The binder covers a patch of a Roadblock/LAMTOR2 domain-containing protein, from the bacterial candidate phyla, where a short strand runs between two loops with helices nearby. Acidic side chains lie among hydrophobic ones, and the strand's backbone offers hydrogen bonds. The binder is a nanobody, numbered sequentially along its chain rather than by an antibody scheme. Every structure here is a computer prediction, and every outcome is calculated from its interface, not measured.

Target sequence: MKIDDFTKIPRVLGAGLVSEDGFIIEGQAKFEYDTEKLGAIAARVVNRIKNSLGVAKASAIIYTKDNVLFLRDSADGIAFVICQKDANVGLVKIRLDKFA

Starting nanobody: EVQLVESGGGLVEAGGSLRLSCVASGLNFERSQVAWFRQVPGQEREFVSHIRRSGGGTYYADSVKGRFTISRDNAKNAMYLQMNELKPDDTAVYYCAAVDVEPTENGIYTWRRFWGQGTQVTVSS

Each round tries swaps in the nanobody on the incumbent, the best design so far.

## Round 1: positions 33 and 111

Pairing p.Gln33Ala in CDR1 with p.Trp111Phe in CDR3 gives a better predicted binder. Ala33 gives up glutamine's hydrogen bonds to the backbone of target Gly22 and Ile24, but still touches Phe23 and adds Glu36. Phe111 lacks the indole nitrogen and loses the hydrogen bond to target Thr35, yet keeps the backbone pairing with Gly27 and gains Tyr33 in place of Ala29. Smaller side chains may fit more easily, though neither swap is isolated. Both carry forward.

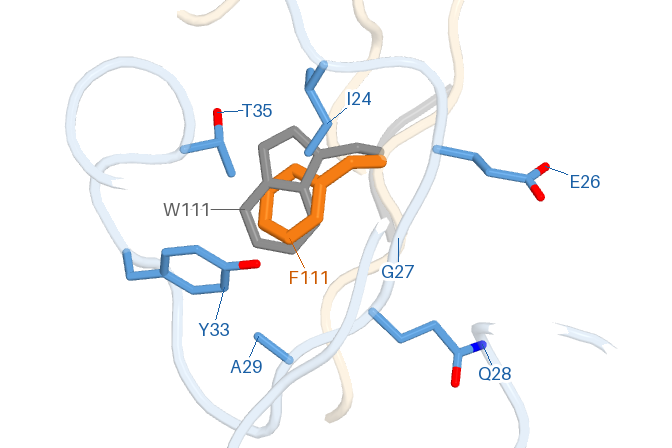
The p.Trp111Phe swap, old side chain gray and new orange, with target residues including Ile24, Gly27 and Thr35 in blue. Dashes in these pictures mark polar contacts in a single prediction; the text counts only contacts that most of the models share.

## Round 2: positions 108 and 113

With p.Ile108Leu and p.Arg113Leu in CDR3, the design is about as likely to bind, by the model. Leu108 extends its contact from target Gln28 to Ala29 and Lys30, while binder residues 110 and 111 lose Gln28. Leu113 reproduces arginine's contacts with target Phe23 and Ile25, backbone hydrogen bond included, suggesting that charge matters little there. The incumbent stays.

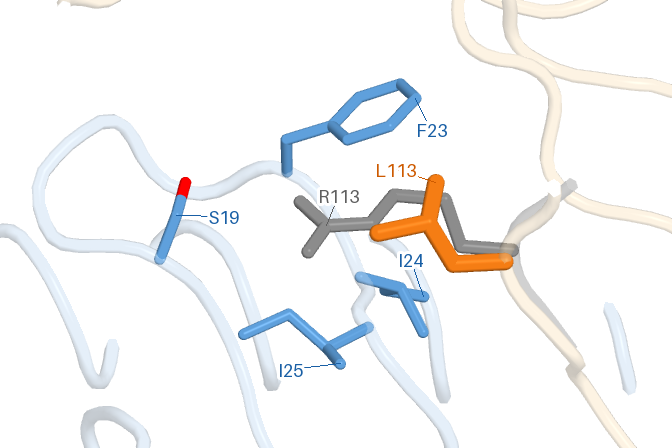
The p.Arg113Leu swap beside target Phe23, Ile24 and Ile25.

## Round 3: positions 50 and 97

The swaps p.His50Tyr in CDR2 and p.Ala97Met in CDR3 make the design more likely to bind, by the model. Both positions still lie against target Phe23, and the longer tyrosine also hydrogen-bonds to Glu36. Binder Phe47 shifts from target Asp21 to Phe23, while binder Ala33 and Ala35 lose that ring. Larger side chains around Phe23 and the new bond could each help, and both swaps are kept.

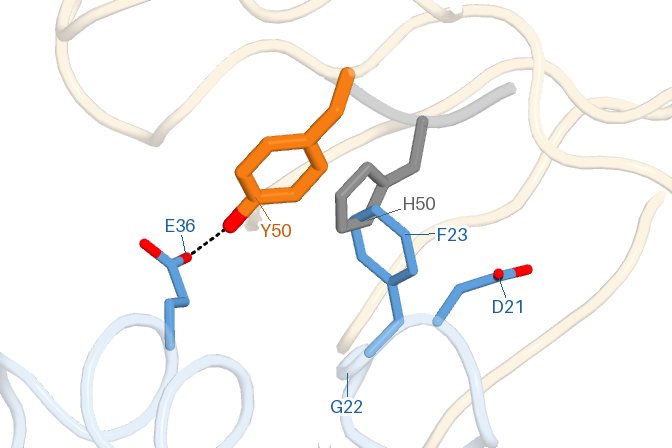
The p.His50Tyr swap near target Asp21, Phe23 and Glu36.

## Round 4: positions 52, 54 and 108

A better predicted binder results from p.Arg52Trp and p.Ser54Ile in CDR2 together with p.Ile108Asp. Trp52 trades a salt bridge with target Glu36 for packing against Glu36 and Lys37. Ile54 reaches target Tyr33, where serine had no stable partner. Asp108 forms a salt bridge with target Lys30 and hydrogen bonds to Thr7 and Gln28, polar partners that isoleucine could at most rest against. The credit cannot be divided, and all three join the incumbent.

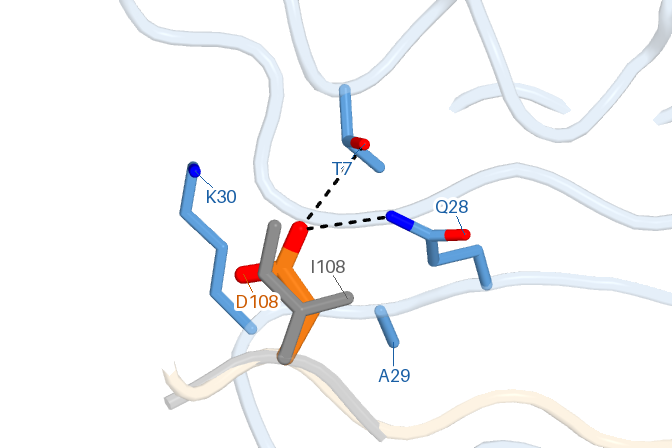
The p.Ile108Asp swap among target Thr7, Gln28, Ala29 and Lys30.

## Round 5: positions 53, 99 and 110

Combining p.Arg53Trp, p.Val99Phe and p.Thr110Leu yields a far poorer predicted binder, with no reliable placement on the target. In the incumbent, Arg53 in CDR2 holds target Glu32 by a salt bridge and a bond to its backbone, while Val99 and Thr110 in CDR3 touch target Ile24 and Gln28. Lost charge pairing or added bulk could be responsible. The swaps are dropped.

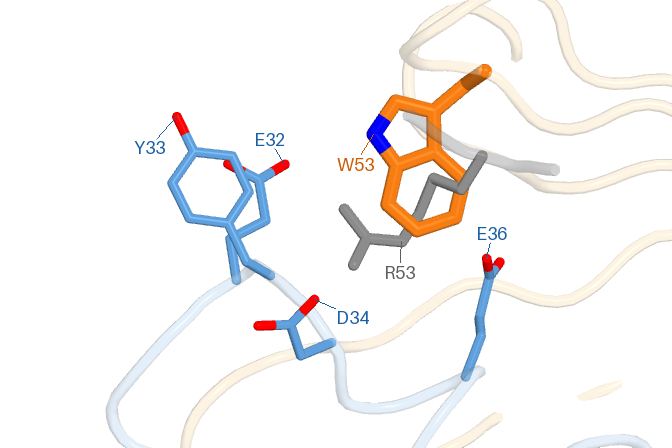
The p.Arg53Trp swap overlaid on the incumbent's pose, near target Glu32, Asp34 and Glu36.

## Round 6: positions 53, 109 and 112

After p.Arg53Leu, p.Tyr109Thr and p.Arg112Lys, the design is much less likely to bind, by the model, and its position is uncertain. Leucine cannot form the salt bridge to target Glu32, and threonine lacks the ring that lay against Phe31 and Glu32. Binder Arg112 paired with target Asp4 and bonded to the Gly27 backbone, a double role that lysine may struggle to fill. None is retained.

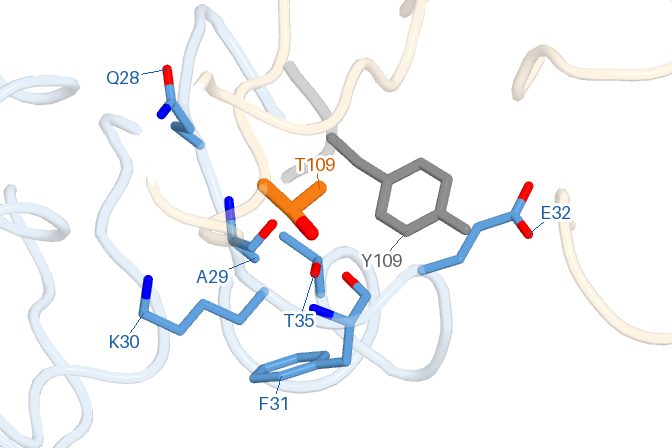
The p.Tyr109Thr swap overlaid on the incumbent's pose, near target Ala29, Phe31 and Glu32.

## Round 7: positions 50, 109 and 112

The set p.Tyr50His, p.Tyr109Met and p.Arg112Ser is a much poorer predicted binder. No dependable pose emerges, so causes are conjectural. The swaps remove the hydroxyl bonded to target Glu36, the ring against Phe31 and the charge facing Asp4. The incumbent stands.

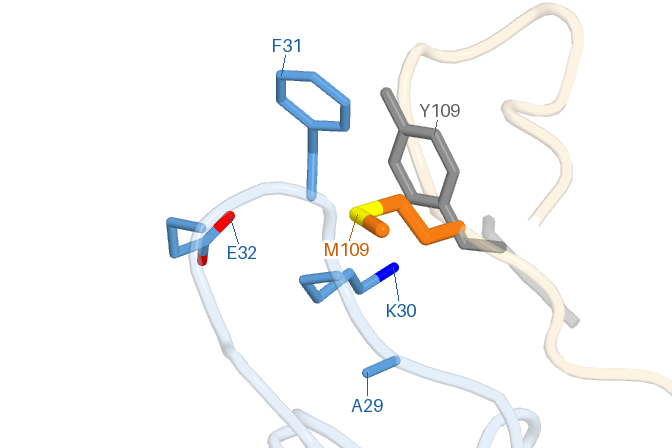
The p.Tyr109Met swap beside target Ala29, Lys30, Phe31 and Glu32.

## Round 8: positions 112 and 113

Together, p.Arg112Tyr and p.Arg113Leu leave the design far less likely to bind, by the model. The nanobody moves to a different pose, with Tyr112 against target Ile61 and Leu113 pairing its backbone with Ile61 and Tyr63. Since Leu113 was tolerated in round 2, suspicion falls on losing Arg112 and its salt bridge to target Asp4. Both are discarded.

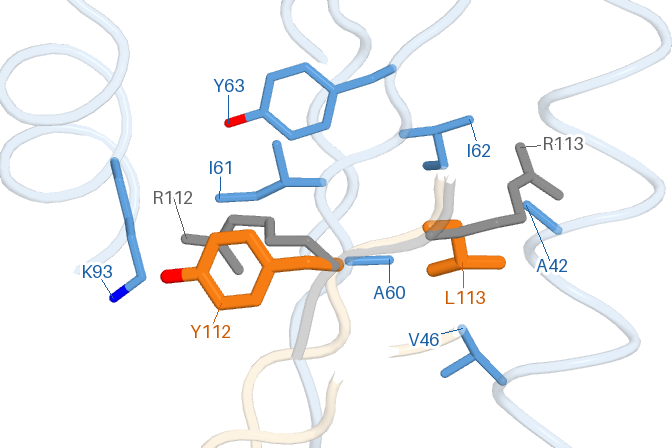
The p.Arg112Tyr and p.Arg113Leu swaps, with the incumbent overlaid on the variant's pose, near target Ile61, Ile62 and Tyr63.

## Round 9: positions 108 and 111

Restoring two starting residues through p.Asp108Ile and p.Phe111Trp produces a far poorer predicted binder, which the model cannot place with confidence. Isoleucine forfeits the polar links to target Thr7, Gln28 and Lys30, and tryptophan adds bulk by Gly27 and Thr35. The starting design accommodated both, so their effect seems to depend on the surrounding residues. The incumbent remains.

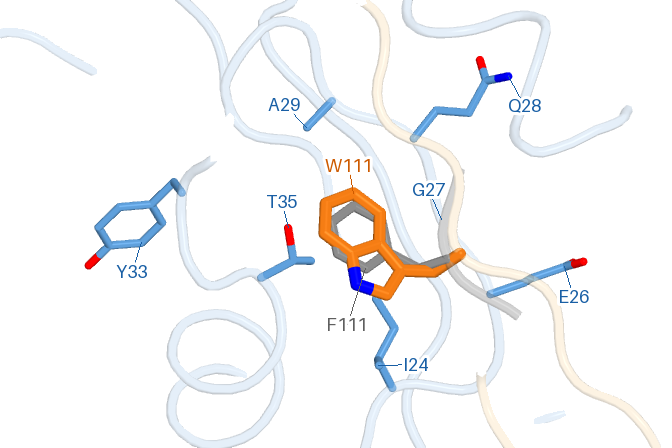
The p.Phe111Trp swap near target Ile24, Gly27 and Thr35.

## Round 10: positions 53 and 107

The design carrying p.Arg53Tyr and p.Gly107Asp is much less likely to bind, by the model, and has no convincing pose. Tyrosine removes the positive charge facing target Glu32. Binder Gly107 only grazes target Lys30, but replacing a glycine may strain CDR3. Neither swap is kept.

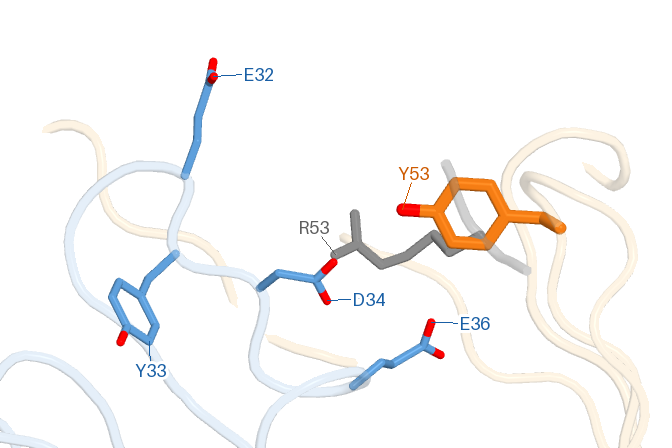
The p.Arg53Tyr swap near target Glu32, Tyr33, Asp34 and Glu36.

## Round 11: positions 102 and 106

Introducing p.Glu102Lys and p.Asn106Asp into CDR3 gives a better predicted binder. Neither position has a persistent target contact before or after, so contacts do not explain the gain. An effect on loop shape or charge distribution is possible. This design becomes the incumbent.

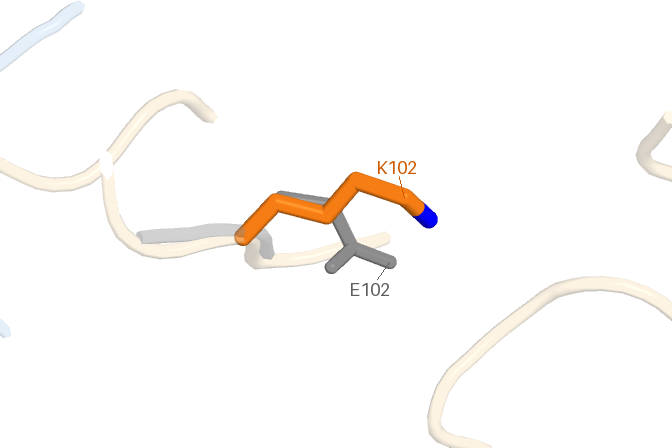
The p.Glu102Lys swap, with no target residue close enough to draw.

## Round 12: positions 111 and 112

With p.Phe111Met and p.Arg112Lys, the nanobody is a far poorer predicted binder and lacks a trustworthy pose. Flexible methionine replaces a flat ring seated against target Gly27, Glu32 and Thr35. Lysine keeps the charge for target Asp4 but offers fewer hydrogen-bonding groups than arginine. Either change of shape could matter, and both are dropped.

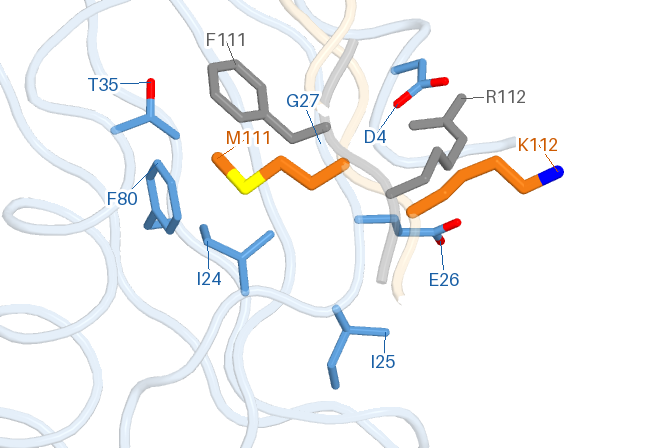
The p.Phe111Met and p.Arg112Lys swaps overlaid on the incumbent's pose, near target Asp4, Gly27 and Thr35.

## Round 13: positions 50, 52 and 113

The swaps p.Tyr50His, p.Trp52Tyr and p.Arg113Leu make neither a clearly better nor a clearly poorer predicted binder. His50 keeps target Phe23 but loses the bond to Glu36, which Tyr52 touches as tryptophan did. Leu113 preserves the backbone pairing with target Ile25 and adds Ile24. Binder Arg53 exchanges its backbone bond to target Glu36 for a salt bridge, perhaps offsetting the losses. The incumbent is unchanged.

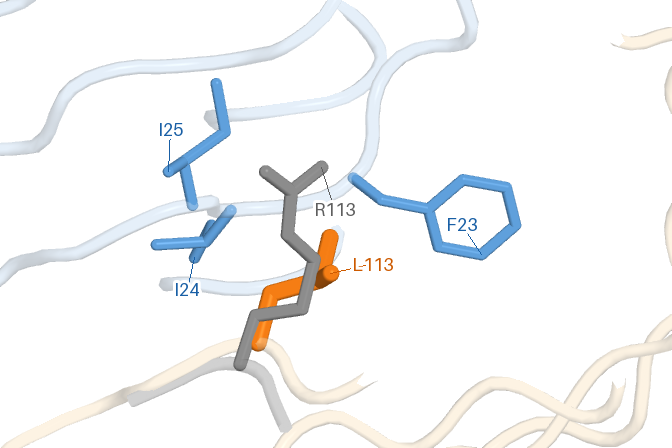
The p.Arg113Leu swap alongside target Phe23, Ile24 and Ile25.

## Round 14: positions 50 and 101

Applying p.Tyr50His with p.Val101Ile makes the design less likely to bind, by the model. Position 101 in CDR3 merely brushes target Glu32 either way. Binder positions 50 and 53 both lose hydrogen bonds to target Glu36, this time without a new salt bridge. That may explain the contrast with round 13, although Ile101 could contribute. Both swaps are set aside.

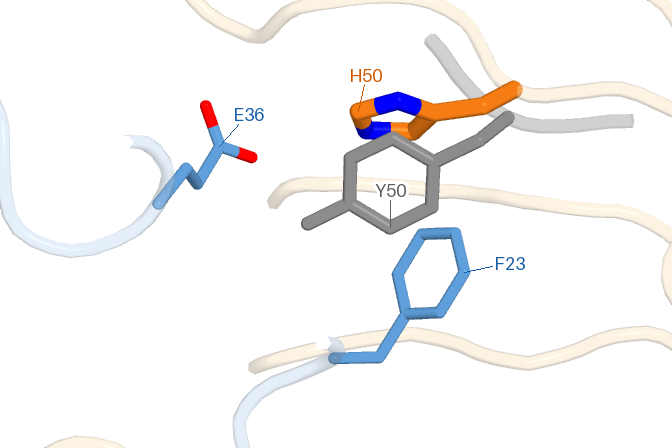
The p.Tyr50His swap beside target Phe23 and Glu36.

## Round 15: positions 104, 111 and 113

A much poorer predicted binder, with no secure placement, follows from p.Thr104Leu, p.Phe111Lys and p.Arg113Leu. Binder Thr104 in CDR3 hardly reaches target Gln28, and Leu113 has been tolerated before. The likeliest cause is therefore a charged chain replacing the ring against target Gly27 and Thr35. None carries forward.

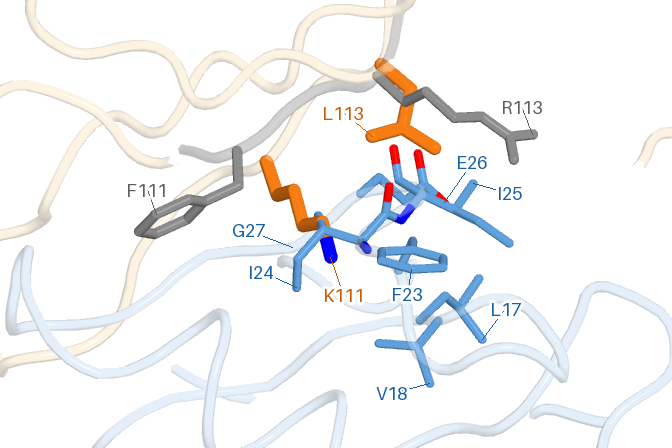
The p.Phe111Lys and p.Arg113Leu swaps overlaid on the incumbent's pose, near target Ile24, Ile25 and Gly27.

## Round 16: positions 54 and 111

The pair p.Ile54Tyr and p.Phe111Val renders the design far less likely to bind, by the model, leaving its pose unresolved. Tyrosine may crowd target Tyr33, while valine is probably too short to span Gly27, Glu32 and Thr35. The incumbent holds.

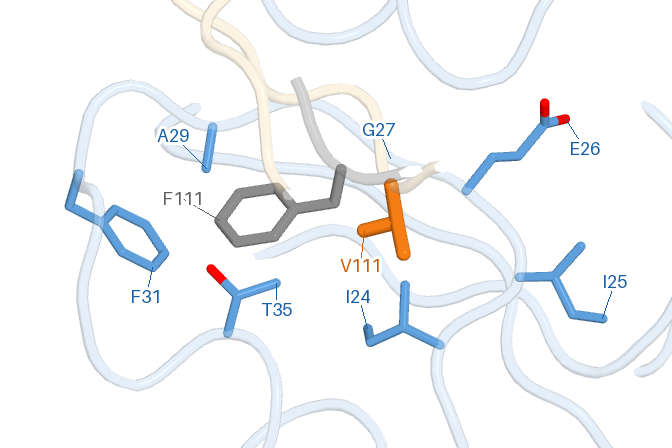
The p.Phe111Val swap overlaid on the incumbent's pose, near target Gly27, Phe31 and Thr35.

## What the target asks of a binder

The best design is that of round 11, carrying the swaps from rounds 1, 3, 4 and 11. It is a far better predicted binder than the start, though its modelled interface is only moderately certain.

Final nanobody: EVQLVESGGGLVEAGGSLRLSCVASGLNFERSAVAWFRQVPGQEREFVSYIWRIGGGTYYADSVKGRFTISRDNAKNAMYLQMNELKPDDTAVYYCMAVDVKPTEDGDYTFRRFWGQGTQVTVSS

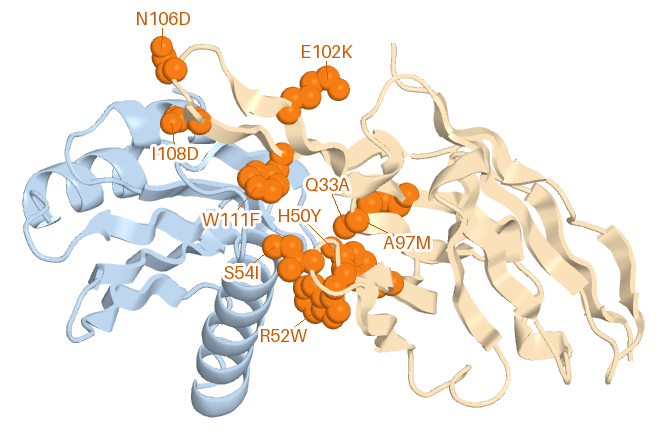
The final complex, target pale blue and binder pale orange, with side chains that differ from the start as orange spheres.

The predictions favor a CDR3 whose backbone at 109, 111 and 113 pairs with target Ala29, Gly27 and Ile25. Along it they favor an acid at 108 for target Lys30, tyrosine at 109 against Phe31, phenylalanine at 111 against Thr35, and arginine at 112 for Asp4. Position 113 accepts arginine or leucine.

Elsewhere they favor binder Phe37, Phe47 and Tyr50 around target Phe23, an aromatic at 52 and a hydrogen bond from 50 for Glu36, arginine at 53 for Glu32, and isoleucine at 54 against Tyr33.

The changes to avoid are replacing binder Arg53, Tyr109 or Arg112, and removing the ring at 111. Every variant that did so was a far poorer predicted binder, although each carried other swaps, so no single position is shown to be indispensable.